# Mutations in a nanobody designed against a bacterial DUSAM domain-containing protein

Target, a bacterial DUSAM domain-containing protein: MNEQHDWDKVREWEKRLDQDQVLAPDVTDLIRRVARDVAIPEEEAQRAVGTPIAATMLLREMSRRIREGSRRLMRAISEANRRKEAGDAAGARKILEEVLAAEIVPLYRQHVEAELSYLE

Starting nanobody binder, numbered sequentially along the chain: EVQVVESGGGLVQPGGSLRLSCAASGFTFSTELLELGWYRQAPGNQHERVAIIFSDGFTYYPDSVKGRFTISRDNAKNTGYLQMNSLKSEDTAVYYCAARLRSSVTKLYWGQGTQVTVSS

Computed backbone of the complex, before any changes:
Amino acid sequence: MNEQHDWDKVREWEKRLDQDQVLAPDVTDLIRRVARDVAIPEEEAQRAVGTPIAATMLLREMSRRIREGSRRLMRAISEANRRKEAGDAAGARKILEEVLAAEIVPLYRQHVEAELSYLE
Amino acid sequence: EVQVVESGGGLVQPGGSLRLSCAASGFTFSTELLELGWYRQAPGNQHERVAIIFSDGFTYYPDSVKGRFTISRDNAKNTGYLQMNSLKSEDTAVYYCAARLRSSVTKLYWGQGTQVTVSS
Repeated sequence: MNEQHDWDKVREWEKRLDQDQVLAPDVTDLIRRVARDVAIPEEEAQRAVGTPIAATMLLREMSRRIREGSRRLMRAISEANRRKEAGDAAGARKILEEVLAAEIVPLYRQHVEAELSYLE
Repeated sequence: EVQVVESGGGLVQPGGSLRLSCAASGFTFSTELLELGWYRQAPGNQHERVAIIFSDGFTYYPDSVKGRFTISRDNAKNTGYLQMNSLKSEDTAVYYCAARLRSSVTKLYWGQGTQVTVSS
């Protein structure tokens, strides 16, 4: 079985929150890795993994940031593609460049870079 | 060696359906695929991207095929698909799948193409 991506694991844990809140060591390691991805300070993540309640709250916050980031990215990609289809390649590129300038999540940066390459 | 290979093309009547497959080797969808796209090229035209699926499962389609084409992937089978419904003569083209990997976001790995002909 192929290794599951950390963000997929966070989504799966969110689905289980009302059934199981046990904090296994692999869950605390997951929290520390994903916290970096979604711009949660290392100190905050370290404190949160110290109690089950704080860890659960951080998992929910991380899942929220992932969802909001995905929606933001999809809106920008959709708008850029609509502009390209309408003949406004420069406007499409500007939208994506603005997203890339503000985006810190590596996976989302990769998607924007790929779309910029496609527009060329 | 990274490869993608298309299959499923053929001759179909207007209004008909076809399902294309894109089998990948030399990399895994679940951990290495950034995005998978389907492109088509009719004689005398440049490539048109008709579907794209991103690593998080979000999809985009241009207006020319929206509602008729559906891209999907099966990570366990390392295979992508393009379901084409309500086919029109204008859909006649060579269809290519192309993958981008997280290891190099500017490189597209193209398949050899599969012919789709929509004719009465």

All structures and binding outcomes described here were computed rather than measured.

## Candidate 1: S30→G, R100→G, T106→V

Introducing S30→G in CDR1 with R100→G and T106→V in CDR3 gave a large decline in predicted binding. R100 had rested against target A114, while S30 and T106 had grazed target E3 and S117, respectively. The mutant could not be placed reliably, and no single mutation could be blamed. The starting design was kept.

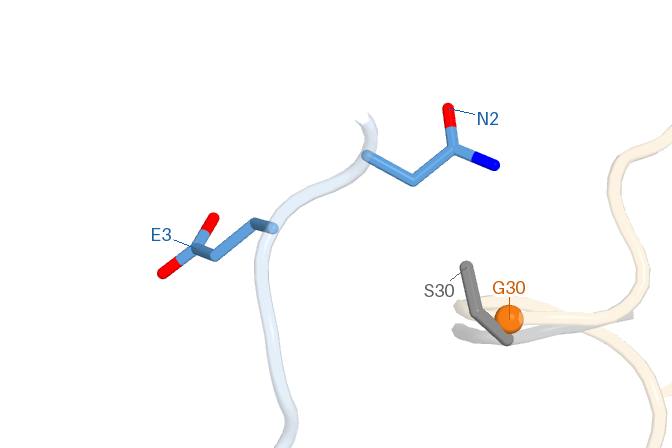
S30→G overlaid on the earlier pose, with the old side chain gray, the new residue orange, and target N2 and E3 blue. These views use one predicted model apiece and draw its polar contacts as dashes; a bond that most other predictions lack is treated as absent in the text.

## Candidate 2: F58→Q

The modelled interface for F58→Q in CDR2 was far worse than that of the best design so far. F58 had lain against target M74, whereas glutamine gave no dependable binding mode and was discarded. This suggested that the site needed a nonpolar side chain.

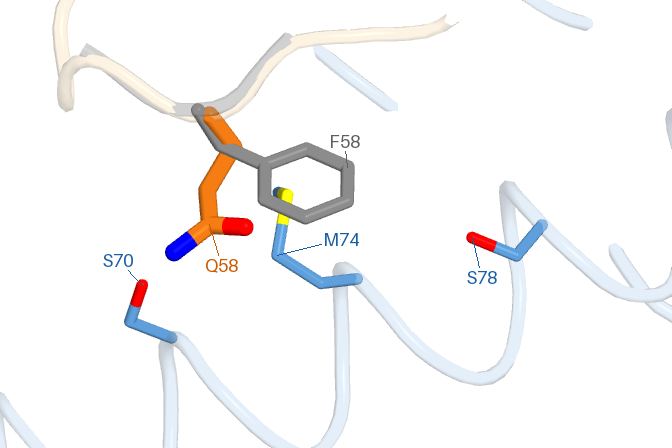
F58→Q overlaid on the earlier pose, with target S70, M74 and S78.

## Candidate 3: S55→L

The net prediction for S55→L in CDR2 was essentially unchanged binding. The serine's hydrogen bond to target H111 disappeared, and leucine found no steady partner. The binder shifted and lost some packing, but its E35 gained a hydrogen bond to target H111, possibly compensating. Serine was kept.

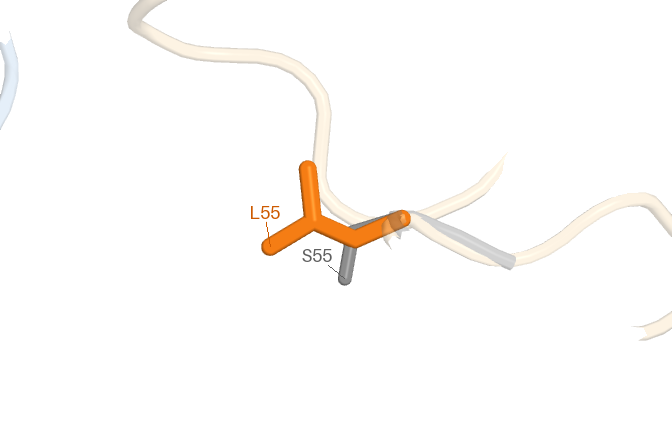
S55→L, with the old binder overlaid on the new pose.

## Candidate 4: S55→W, R100→V, R102→N

Combining S55→W, R100→V and R102→N sharply reduced predicted binding. Previously, S55 had hydrogen-bonded to target H111, R100 had touched target A114, and R102 in CDR3 had hydrogen-bonded to target H5 and Q110. No credible complex emerged, and the set was dropped. Tryptophan may have been too bulky, although its effect was not isolated.

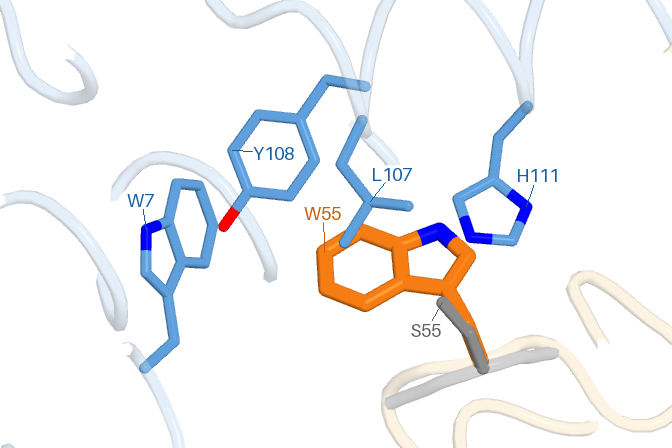
S55→W overlaid on the earlier pose, with target W7, L107, Y108 and H111.

## Candidate 5: F54→R

With F54→R in CDR2, the computed interface fell far below that of the best design so far. The phenyl ring had packed against target I77 and H111, a patch probably ill-suited to a charged group. Arginine left the binder's placement uncertain and was rejected.

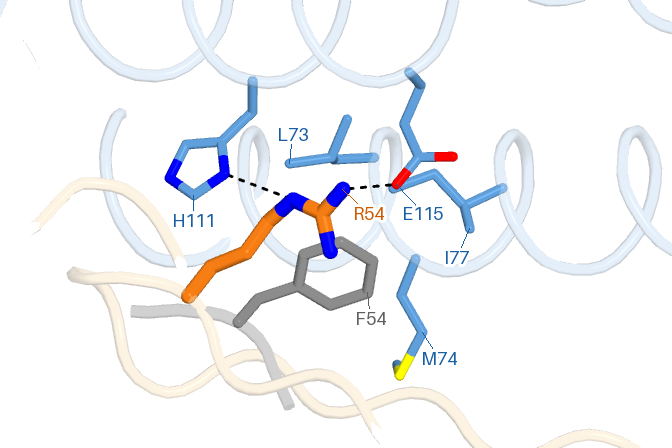
F54→R with target L73, M74, I77, H111 and E115.

## Candidate 6: D56→E

For D56→E in CDR2, the prediction was improved binding. Aspartate had hydrogen-bonded to target S70. Glutamate instead packed against target W7, L107 and H111 and hydrogen-bonded to the histidine, so its extra methylene apparently supplied useful reach without altering the charge.

Binder S55 lost its own bond to that histidine, but two like-charge pairings also disappeared: binder E35 with target E115, and binder D63 with target E85. The mutation was carried forward.

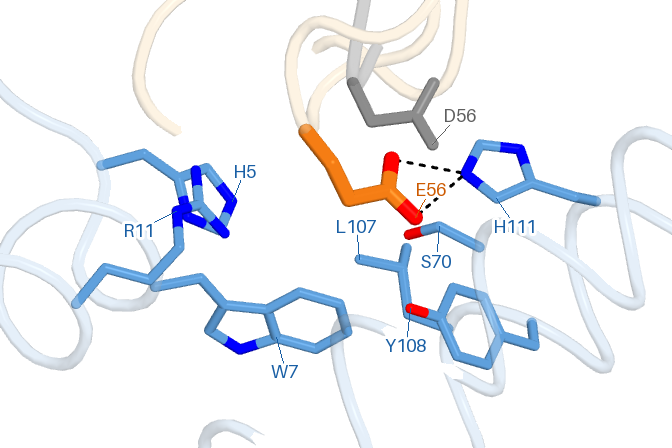
D56→E with target H5, W7, S70, L107 and H111.

## Candidate 7: E35→N, F58→L, R102→K

Adding E35→N in CDR1 with F58→L and R102→K improved predicted binding. L58 packed against target S70 and M74, where F58 had by then met only the serine. N35 removed a negative charge at the price of a faint contact with target H111. K102 preserved a backbone hydrogen bond to target Q110 but lost the arginine's other bond there.

Elsewhere, binder R100 gained a hydrogen bond to target S117, and binder N75 met target E3. Better nonpolar fit or charge removal may have helped, but their effects were not separated. All three mutations were carried forward.

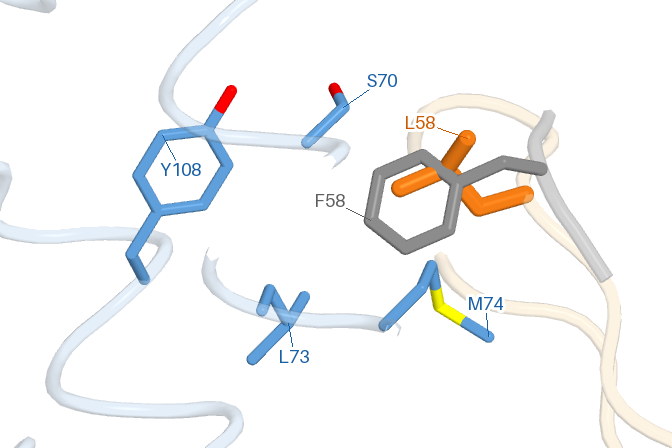
F58→L with target S70, L73, M74 and Y108.

## Candidate 8: F29→I, E56→G, L108→Q

The modelled interface for F29→I, E56→G and L108→Q was worse than that of the best design so far. Glycine forfeited the glutamate's packing against target H5, W7, L107 and H111, along with its hydrogen bond. This was the likeliest cause, since binder positions 29 (CDR1) and 108 (CDR3) made no lasting contact before or after. None was retained.

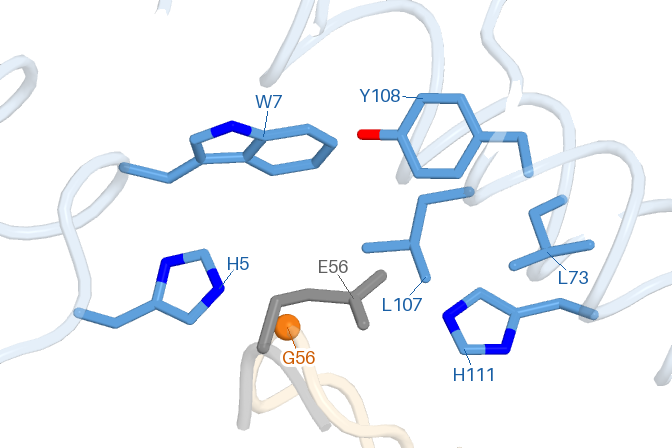
E56→G with target H5, W7, L107 and H111.

## Candidate 9: F29→I, K102→R, S104→G

Overall, F29→I, K102→R and S104→G left predicted binding about the same and were not adopted. Binder positions 29 and 104 still lacked steady partners. Arginine kept the lysine's backbone hydrogen bond to target Q110, suggesting that either basic residue could serve.

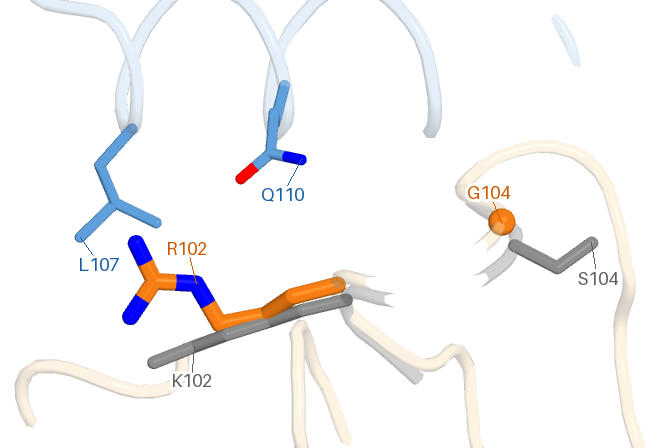
K102→R and S104→G with target L107 and Q110.

## Candidate 10: L108→F

Introducing L108→F in CDR3 produced no clear shift in predicted binding. The larger ring reached target Y118, which leucine had not engaged. The contacts did not explain why this brought no benefit, and leucine stayed.

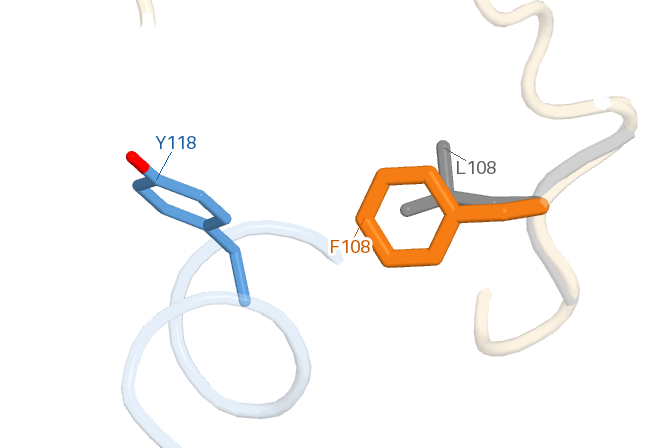
L108→F with target Y118.

## Candidate 11: T106→S

The computed interface for T106→S in CDR3 roughly matched that of the best design so far. Serine retained the backbone hydrogen bond to target S117 but lost the threonine's packing there, implying that the methyl group mattered little. Threonine was kept.

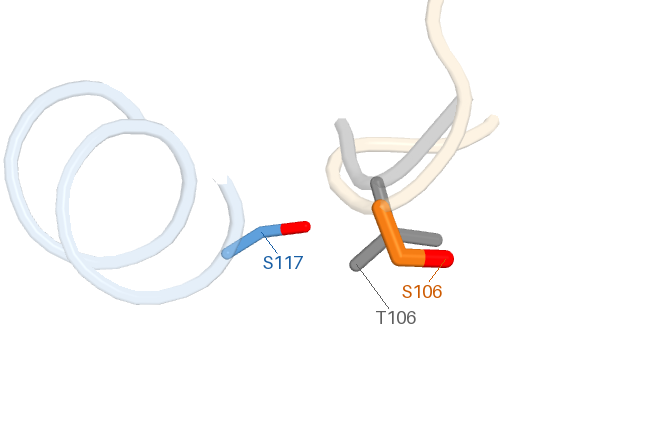
T106→S with target S117.

## Candidate 12: T106→H

The prediction for T106→H was largely unaffected binding. Histidine only brushed target E113 and S117, giving up both the packing and the backbone bond to the latter. Even that bond therefore seemed dispensable. The mutation was not adopted.

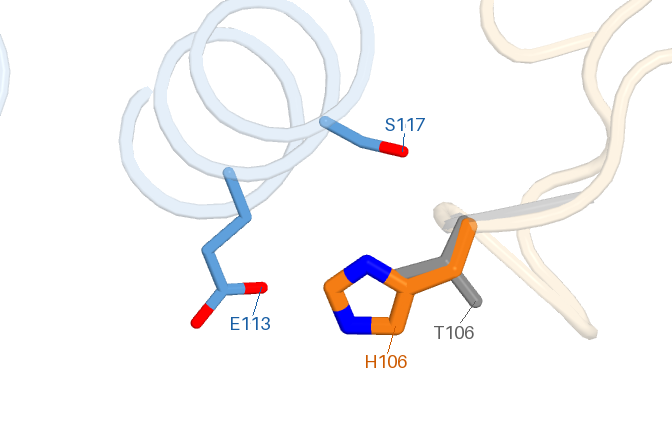
T106→H with target E113 and S117.

## Candidate 13: I52→R

Placing I52→R in CDR2 made little difference to predicted binding. Arginine formed a salt bridge with target E115, which isoleucine had scarcely reached. Losses elsewhere may have offset it, including the contacts of binder Y60 with target M74 and binder R100 with target S117. Isoleucine remained.

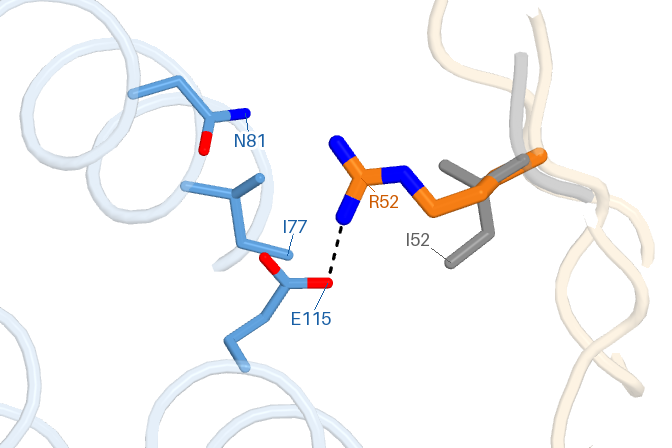
I52→R with target I77, N81 and E115.

## Candidate 14: V105→P

With V105→P in CDR3, the modelled interface was about equal to that of the best design so far. Proline sat against target Q110 as valine had, so the loop apparently tolerated its rigid ring. Valine was retained.

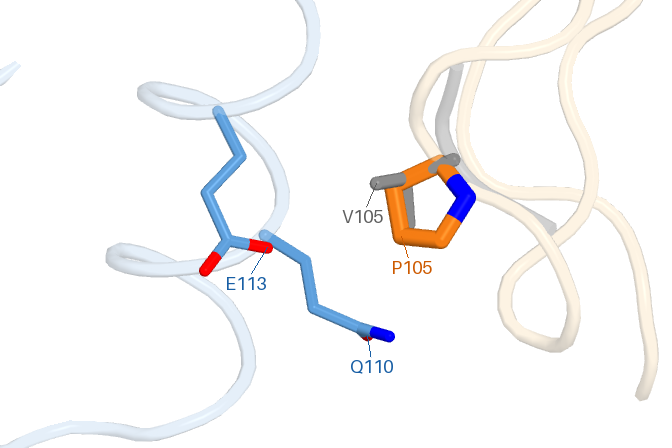
V105→P with target Q110 and E113.

## Candidate 15: F54→S, E56→F, T106→L

The net prediction for F54→S, E56→F and T106→L was much poorer binding. In a shifted pose, S54 met target M74 instead of I77 and H111. F56 left the glutamate's site for target R11, I66, R67 and S70, and L106 lost the bond to target S117. Disruption around the target histidine plausibly drove the decline, although the mutations were tested together. All were discarded.

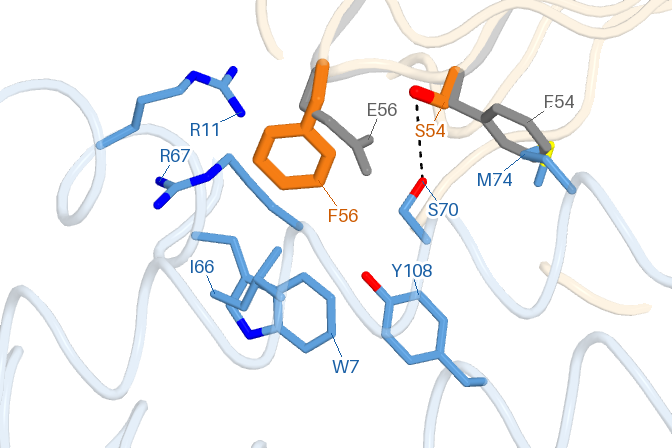
E56→F and F54→S, with the old binder overlaid on the new pose beside target R11, I66, R67, S70 and M74.

## Candidate 16: N35→S, E56→G, V105→P

Combining N35→S, E56→G and V105→P caused a large drop in predicted binding. Neither S35 nor G56 held a steady contact, and binder R100 lost its bond to target S117, while P105 still met target Q110. Removal of the glutamate was again suspected, but the other mutations may have deepened the loss. The set was rejected.

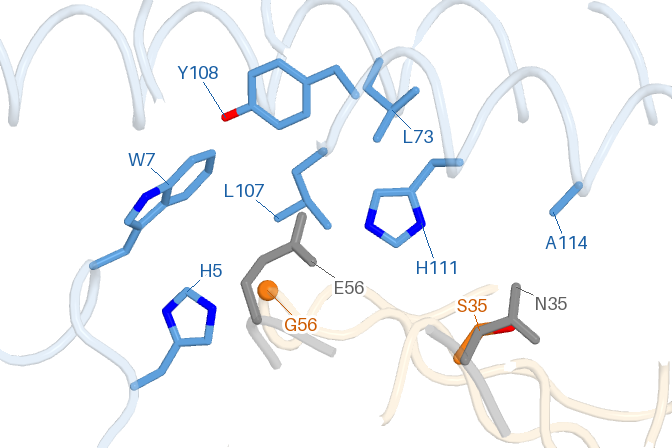
E56→G and N35→S with target H5, W7, L107, H111 and A114.

## Candidate 17: R100→L

The computed interface for R100→L in CDR3 was comparable to that of the best design so far. Leucine preserved the packing against target A114 but not the hydrogen bond to target S117, while binder V105 gained contact with target E113 and A114. The positive charge appeared unnecessary, though arginine was kept.

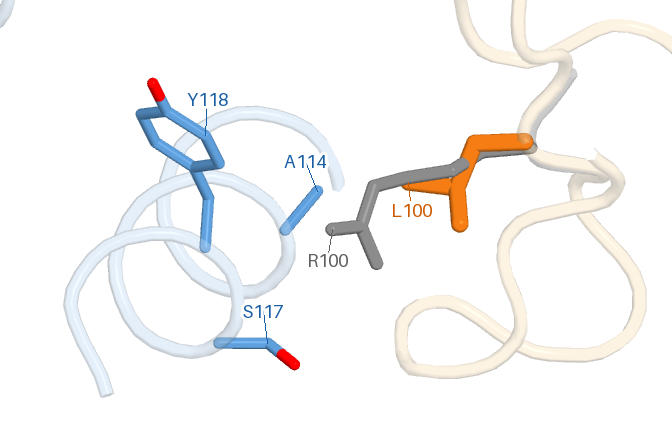
R100→L with target A114, S117 and Y118.

## Candidate 18: Y60→P

On balance, Y60→P in CDR2 left predicted binding about the same and was not adopted. Proline kept the tyrosine's contacts with target M74 and I77 but lost those with target S78 and N81, while binder F54 gained target L73. The nonpolar contacts may have been sufficient.

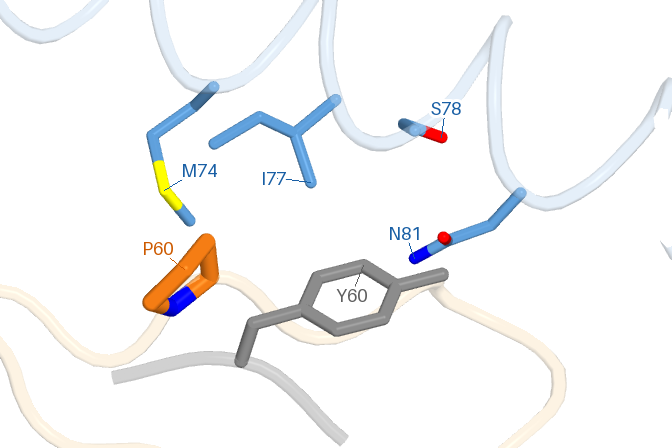
Y60→P with target M74, I77, S78 and N81.

## Final design

Candidate 7 was the best overall, carrying E35→N, D56→E, F58→L and R102→K. Its interface was modelled with confidence, and its predicted binding was far better than that of the starting design.

Final sequence: EVQVVESGGGLVQPGGSLRLSCAASGFTFSTELLNLGWYRQAPGNQHERVAIIFSEGLTYYPDSVKGRFTISRDNAKNTGYLQMNSLKSEDTAVYYCAARLKSSVTKLYWGQGTQVTVSS

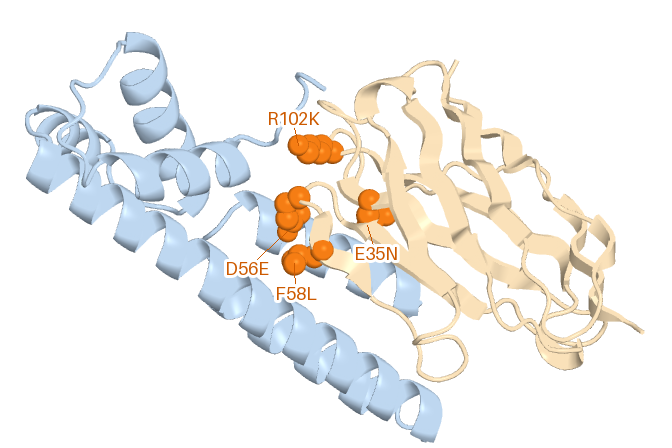
The final complex, with the target pale blue, the binder pale orange, and side chains that differ from the start as orange spheres.

## What the predictions favored

CDR2 appeared to carry the interface. The predictions favored phenylalanine at binder position 54 against target I77 and H111, glutamate at 56 reaching target W7, L107 and H111, and a nonpolar residue such as leucine at 58 beside target S70 and M74. Contacts never tested by mutation included binder L34 with target Q110 and H111, binder Y39 and R49 with target Y118, and that arginine's salt bridge to target E115.

Binder positions 55, 60, 100, 105 and 106 tolerated the single substitutions tried, and extra contacts from 52 or 108 brought no clear gain. The predictions disfavored arginine at 54, glutamine at 58 and every combination that removed E56, favoring instead nonpolar cover over target M74 and I77 together with a hydrogen bond to target H111.